Researcher: The target is a HEPN domain protein from Eubacteriales.

Target sequence: MTYLDFAENDYKYFMHSYESGYVANNMAANAQNTAEKYLKHLIDQYDHDEQRLDLRTRTLRTHNLSQLMNYLSNEMGMEIPLRVKRDINALNNYYFNARYPGDNSFFVSKDDIEICKEGLDSCRELVLSVDKEMRTKNKEKELISENIPIVEDEEWDI

Starting minibinder: SLSPEELFEESERIYEEGARVFQRLPGRDPARAAEAFARLIAEAERLGLDTGALRFTERQLLRAAARR

This is the structural model for those sequences.
């Protein structure tokens, strides 16, 4: 079971609550936690660089969506469209209120939930697209390695 | 200049301090919490870190302070 499996399961719960018209702080928390799992899926599944093991291990423990995107961009070379980055960062705005109930907490509004939904949907669309692309690439690589013909007559020294 | 690991750790430290201020600022004073977040924002800016969540939270705290 992968981070993506958990993220998709949690996404169904968020969307059920959203479509039912709920407005609650737990929805903001769920949206951020779900986006976190989507982004961690790409890191956990597709980054195998042993030189990055320590940073990757620390990064997989963060709840900060901006730091997860920084890892994907700066360490793994992934291009994140500016619009998607803005949407995910807007969701990250709820970092403190979603995770740390306390003396300074506030109740989210319907507008806050719409921002969270947009950020979660942008994150999900990005991650599903990249995951599909990477699965296709790995399948093609597997097929090529099984079917590479022996090249017996090619001359390279002209 | 900081390595990627050092920069990550500084970001985590800033967000840990933000969490402590958000949950348990002595005096239950949103204006003082906002002042603490302003200092965290300045530190994050100096390091070139994203400030979005910190600025959003500061604005909410200032809004709460204005209602008193």
């Amino acid at each position: 079971m992968t981070y993506l499996d958990f993220a998709e399961n949690d996404y169904k719960y968020f969307m059920h609550s959203y479509e039912s018209g709920y407005v609650a702080n737990n929805m903001a928390a769920n949206a951020q936690n779900t986006a976190e799992k989507y982004l961690k899926h790409l890191i956990d599944q597709y980054d195998h660089d042993e030189q990055r093991l320590d940073l990757r291990t620390r990064t997989l423990r963060t709840h900060n969506l901006s730091q997860l995107m920084n890892y994907l961009s700066n360490e793994m070379g992934m291009e994140i469209p500016l619009r998607v980055k803005r949407d995910i960062n807007a969701l990250n705005n709820y970092y403190f209120n979603a995770r740390y109930p306390g003396d300074n907490s506030f109740f989210v509004s319907k507008d806050d939930i719409e921002i969270c939904k947009e950020g979660l949907d942008s994150c999900r669309e990005l991650v599903l697209s990249v995951d599909k692309e990477m699965r296709t690439k790995n399948k093609e690589k597997e097929l090529i390695s099984e079917n590479i013909p022996i090249v017996e007559d090619e001359e390279w020294d002209i | 200049s900081l390595s990627p690991e050092e920069l990550f750790e500084e970001s985590e430290r800033i967000y840990e301090e933000g969490a402590r201020v958000f949950q348990r600022l002595p005096g239950r004073d949103p204006a003082r919490a906002a002042e603490a977040f302003a200092r965290l924002i300045a530190e994050a800016e100096r390091l070139g870190l994203d400030t979005g969540a910190l600025r959003f939270t500061e604005r909410q705290l200032l809004r709460a302070a204005a209602r008193r």

Modeller: None of these binders has been made or tested, so all structures and binding effects are predictions.

Researcher: Is F56Q in the binder expected to raise or lower affinity?

Modeller: It is expected to lower it sharply. Phe56, on the binder's third helix, lies against the target's Asn93, Tyr94 and Phe106. With glutamine, no reliable binding arrangement emerges, so a flexible polar chain seems a poor substitute for the ring. The starting design remains the template for further mutations.

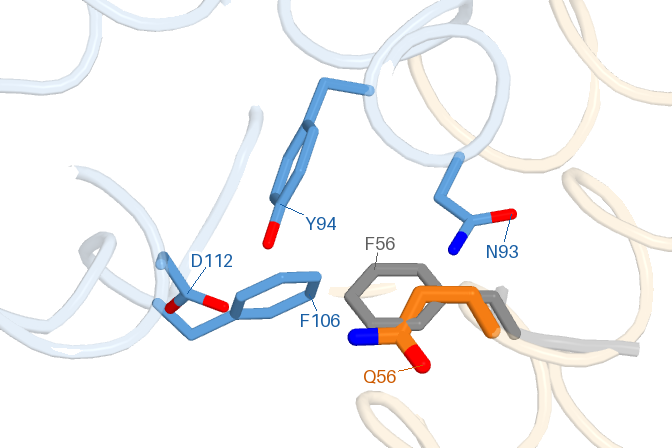
F56Q near target Asn93, Tyr94, Phe106 and Asp112, with the old side chain gray, the new one orange and target residues blue. Throughout, dashed lines are the polar contacts of just the one model drawn; the text goes by what most predictions agree on, which may be fewer bonds.

Researcher: Suppose F8S and F56H were introduced together. What would happen to binding?

Modeller: It would probably weaken greatly, and the binder's placement becomes uncertain. Phe8, on the first helix, covers the target's Leu55, Arg58, Thr59, Thr62 and Gln67. Serine is too small to span that patch, and histidine makes position 56 more polar. Either could be responsible, and neither is kept.

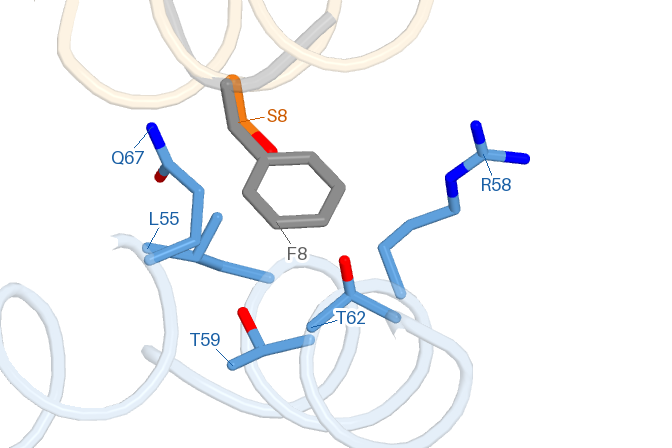
F8S, laid onto the template's pose, with target Leu55, Arg58, Thr59, Thr62 and Gln67.

Researcher: Say what E5I does to the interaction.

Modeller: It tightens the predicted interaction. Glu5, early in the first helix, rests only on the target's Leu55, whereas isoleucine also reaches Asp54 and Arg58. A branched hydrocarbon plausibly suits the leucine and removes a negative charge near the aspartate. This design becomes the template.

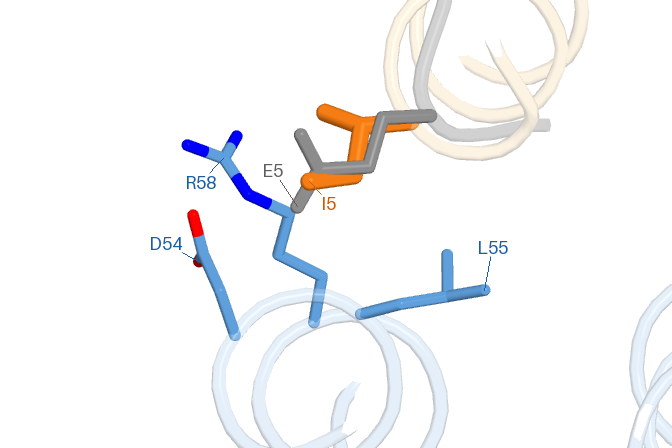
E5I with target Asp54, Leu55 and Arg58.

Researcher: Should a design with F8M and F37Q bind worse than the template?

Modeller: Yes, far worse, by prediction. Met8 keeps the target's Leu55, Thr59 and Gln67 but misses Arg58 and Thr62. On the second helix, Gln37 gives up the contact that Phe37 makes with target Phe96. The binder's Glu12 also loses its hydrogen bond to Thr62, and its Tyr15 shifts from Tyr95 and Phe96 toward Gln67. Both patches suffer, so we drop the pair without knowing which mutation costs more.

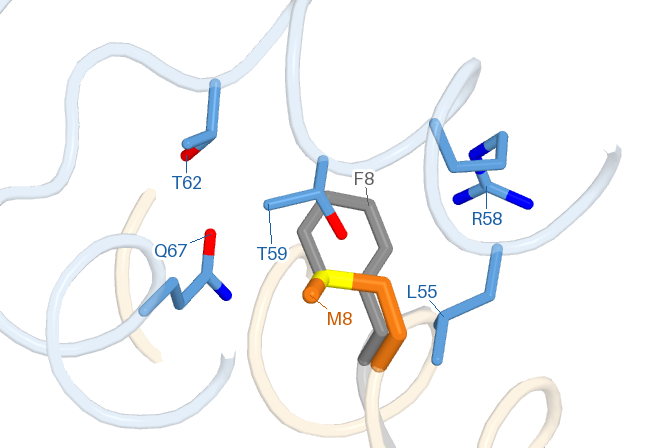
F8M with target Leu55, Arg58, Thr59, Thr62 and Gln67.

Researcher: Do P30M and T57S make this a weaker binder?

Modeller: Yes, it is predicted to be weaker, so the template stays. Position 30, on the second helix, only grazes the target with either residue. Thr57, on the third, sits against target Phe96, which serine merely brushes, and binder Phe22 loses touch with Tyr100. Threonine's missing methyl group may matter, though losing the proline could too.

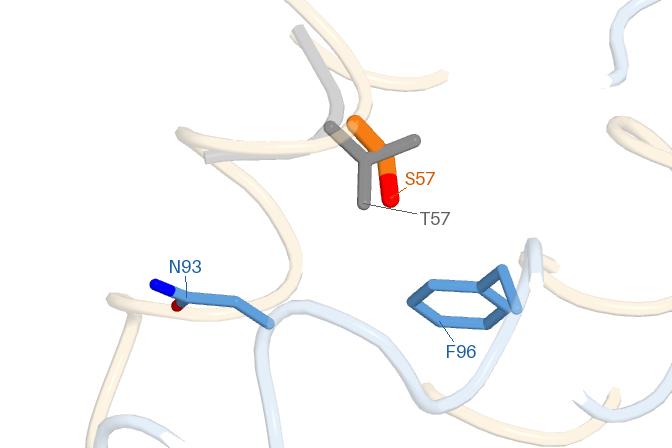
T57S with target Asn93 and Phe96.

Researcher: Would Y15M with A19M hurt the binder's grip?

Modeller: No, it is expected to improve it. Both sit on the first helix. Met15 retains tyrosine's contacts with target Tyr95 and Phe96 but leaves Asn64. Where Ala19 meets Tyr100, Met19 reaches Tyr95, Phe96 and Arg99, while binder Phe22 comes away from Tyr100. The flexible, nonpolar methionines may mould well around the aromatic rings. They share the credit and both enter the template.

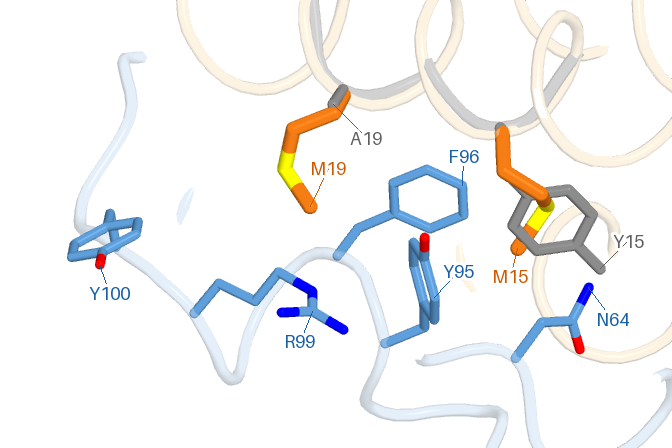
Y15M and A19M with target Asn64, Tyr95, Phe96, Arg99 and Tyr100.

Researcher: Are E6Q and Q60K together expected to enhance or reduce affinity?

Modeller: Neither, in the prediction. Position 6 makes no lasting contact before or after. On the third helix, Lys60 leans on target Phe106 as glutamine does, presumably because both offer a hydrocarbon stem. The template is unchanged.

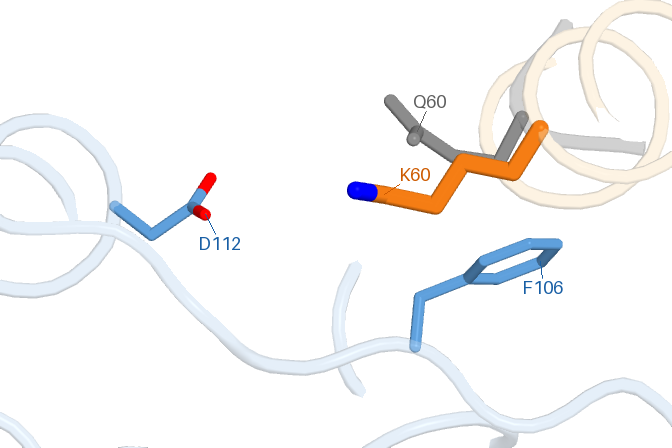
Q60K with target Phe106 and Asp112.

Researcher: Suppose we introduced I5E and D50Q. What would happen?

Modeller: Binding would probably weaken. Restoring Glu5 gives up the target's Asp54 and Arg58, leaving only Leu55. In the binder's loop, Gln50 hydrogen-bonds to target Ser66, which aspartate simply rests against. Since isoleucine helps on its own, its removal likely explains the decline despite the new bond. We keep neither.

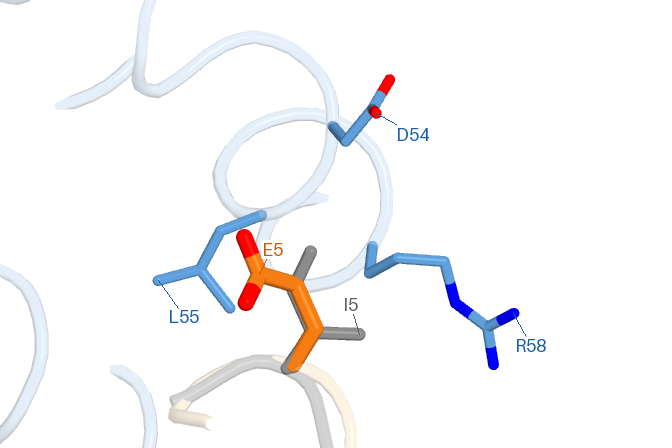
I5E with target Asp54, Leu55 and Arg58.

Researcher: Say what M19Q and L61H do to the interaction.

Modeller: They loosen it greatly in the model, leaving no trustworthy complex. Met19 lies against target Tyr95, Phe96 and Arg99, and Leu61, on the third helix, against Asn104. Both replacements trade a nonpolar side chain for a polar one, which may be costly to bury. Their effects cannot be separated, and both are discarded.

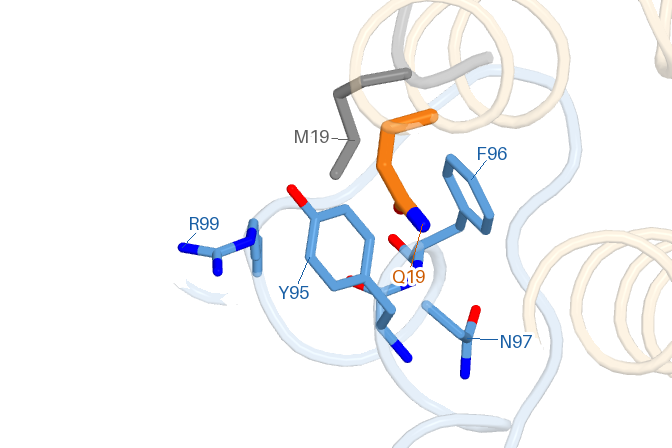
M19Q, laid onto the template's pose, with target Tyr95, Phe96, Asn97 and Arg99.

Researcher: Should the E9D design bind worse than the template?

Modeller: No, it should bind about the same. The shorter acid preserves this first-helix salt bridge to target Arg58, although binder Ile5 slips off Asp54. Either length apparently serves, and Glu9 stays.

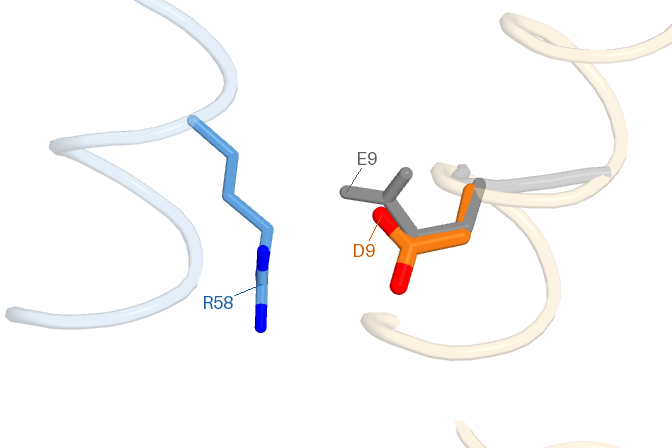
E9D with target Arg58.

Researcher: Do I5A, F8D and M15Y make it a weaker binder?

Modeller: Yes, much weaker in the prediction, with no dependable placement. Alanine shrinks position 5 and aspartate puts a charge in place of Phe8, together stripping nonpolar cover from target Leu55. Tyr15 is compatible with binding in earlier templates, so I suspect the other two more. None is kept.

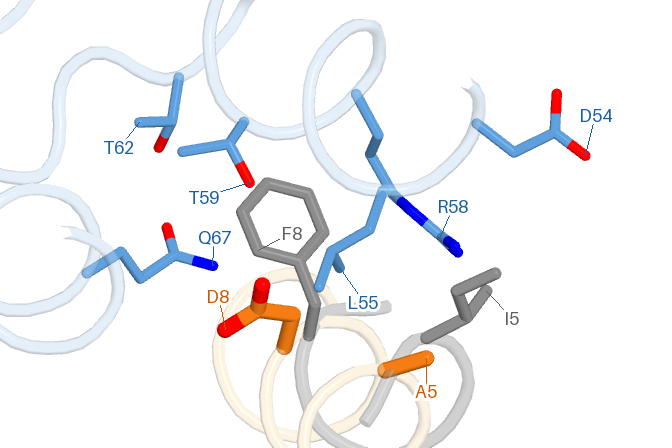
F8D and I5A with target Asp54, Leu55, Arg58, Thr59, Thr62 and Gln67.

Researcher: Would P4S, A33L and F37L hurt the grip?

Modeller: Yes, they are expected to weaken it severely, and the bound arrangement is uncertain. Binder Pro4 only skims target Leu55 and Glu75, and Ala33 skims Asn104, while Phe37 sits against Phe96. Leucine might crowd position 33 or fail to replace the ring at 37, but the contacts cannot settle this. The template stands.

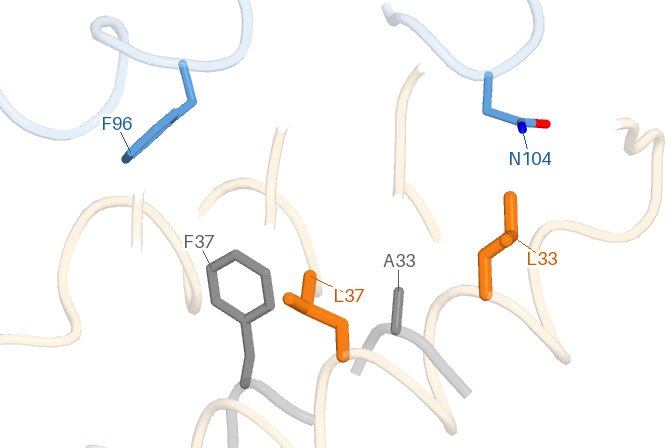
A33L and F37L with target Phe96 and Asn104.

Researcher: Is the combination of E9D, A53L and F56Y expected to enhance or reduce affinity?

Modeller: It is expected to reduce it greatly. Asp9 keeps its salt bridge and is neutral alone, which points to the third helix. Leu53 extends alanine's contact with target Asn92 to Asn93, Tyr95 and Phe96, yet Tyr56 keeps only Asn93, losing Tyr94 and Phe106. Binder Ser11 also packs less against Gln67, and Asp50 leaves Ser66. The leucine may wedge the helix away, or the added hydroxyl may fit badly. We drop this design.

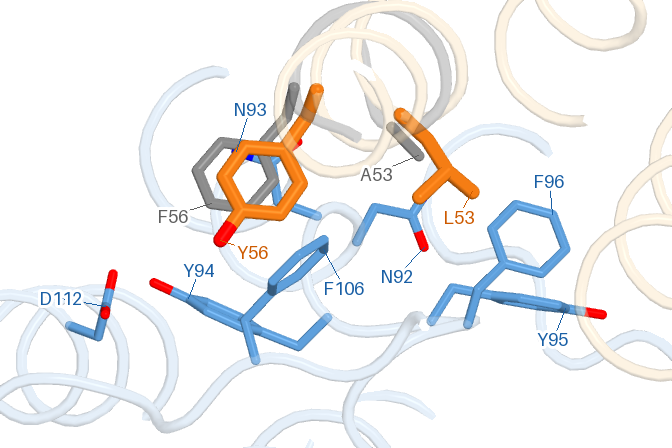
A53L and F56Y with target Asn92, Asn93, Tyr94, Tyr95, Phe96, Phe106 and Asp112.

Researcher: Suppose E12Y and A53F were introduced. What would happen to binding?

Modeller: It would probably weaken drastically, with no convincing complex. Tyrosine replaces the acid that hydrogen-bonds to target Thr62, and phenylalanine puts a large ring where alanine meets Asn92. Crowding at 53 would fit the leucine design too, though neither isolates it. The template stays.

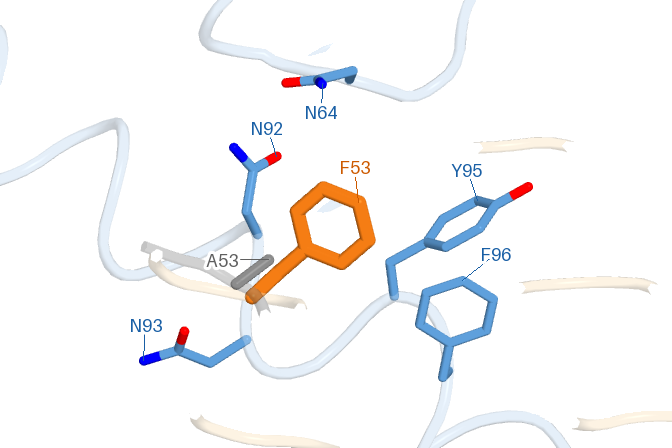
A53F with target Asn64, Asn92, Asn93, Tyr95 and Phe96.

Researcher: Say what S11N does to the interaction.

Modeller: Nothing notable; the predicted interaction holds. Like serine, asparagine at this first-helix position touches and hydrogen-bonds to target Gln67. Binder Glu12 and the backbone of Phe8 gain bonds to Gln67 too, with no evident benefit, perhaps because they only replace bonds to water. Ser11 stays.

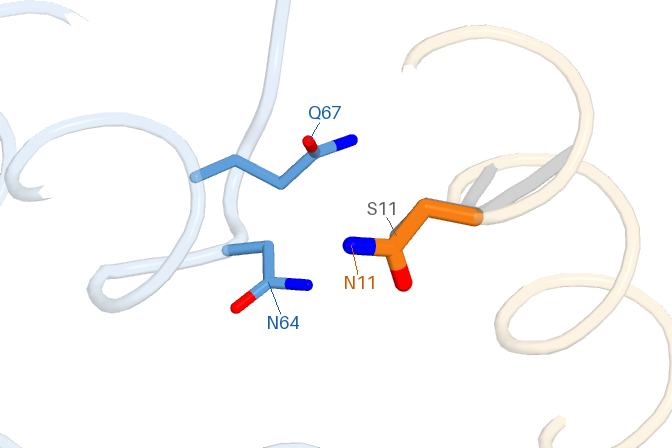
S11N with target Asn64 and Gln67.

Researcher: Should a design with P26R, L49F and Q60K bind worse than the template?

Modeller: No, it should bind better. Pro26, at the end of the first helix, has no stable contact, whereas arginine hydrogen-bonds to the backbone of target Pro101 and lies against Phe106. Position 49, in the loop, still only grazes Gln67, and Lys60 keeps glutamine's contact with Phe106. Binder Met19 now reaches Tyr100, Gln23 hydrogen-bonds to it, and Phe22 trades Asn104 and Ser105 for Phe106. Arg26 is the likeliest contributor, though it is never tried alone. All three are kept.

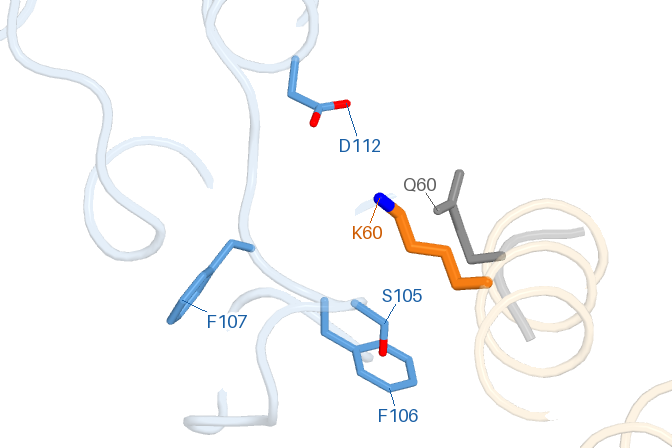
Q60K with target Ser105, Phe106, Phe107 and Asp112.

Researcher: Which design is best overall?

Modeller: That one, carrying E5I, Y15M, A19M, P26R, L49F and Q60K. It has a confidently modelled interface and is predicted to bind far better than the start.

Its sequence is: SLSPIELFEESERIMEEGMRVFQRLRGRDPARAAEAFARLIAEAERLGFDTGALRFTERKLLRAAARR

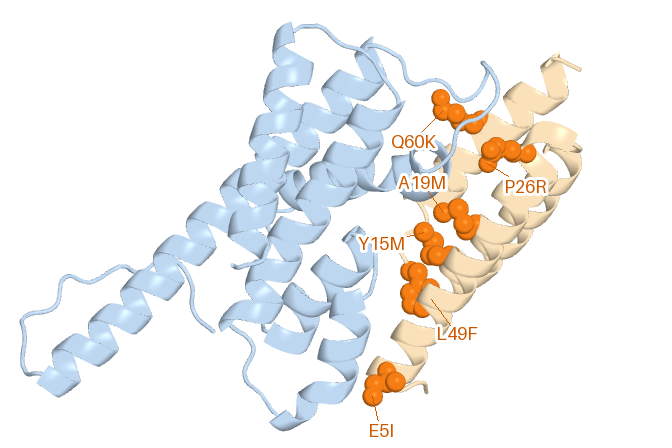
The whole final complex, with the target pale blue, the binder pale orange and side chains that differ from the start as orange spheres.

Researcher: What does this target want from a binder?

Modeller: The predictions favor nonpolar cover over two regions. Around target Leu55, that means the binder's Ile5 and Phe8. Over target Tyr94, Tyr95 and Phe96, it means methionines at binder positions 15 and 19 and phenylalanines at 22, 37 and 56, supported by Leu54 and Thr57. The binder's Arg26, Lys60, Leu61 and Ala64 join Phe22 around target Phe106.

The favored polar pairings are an acid at binder position 9 for Arg58, serine or asparagine at 11 for Gln67, Glu12 for Thr62, Gln23 for Tyr100 and Arg26 for the Pro101 backbone.

The predictions argue against glutamate at 5 and, strongly, glutamine at 56. They also caution against replacing Phe8 or Phe37, making 19 and 61 polar, or enlarging Ala53, though that evidence comes from combined mutations. Extra contacts or hydrogen bonds do not by themselves ensure better predicted binding.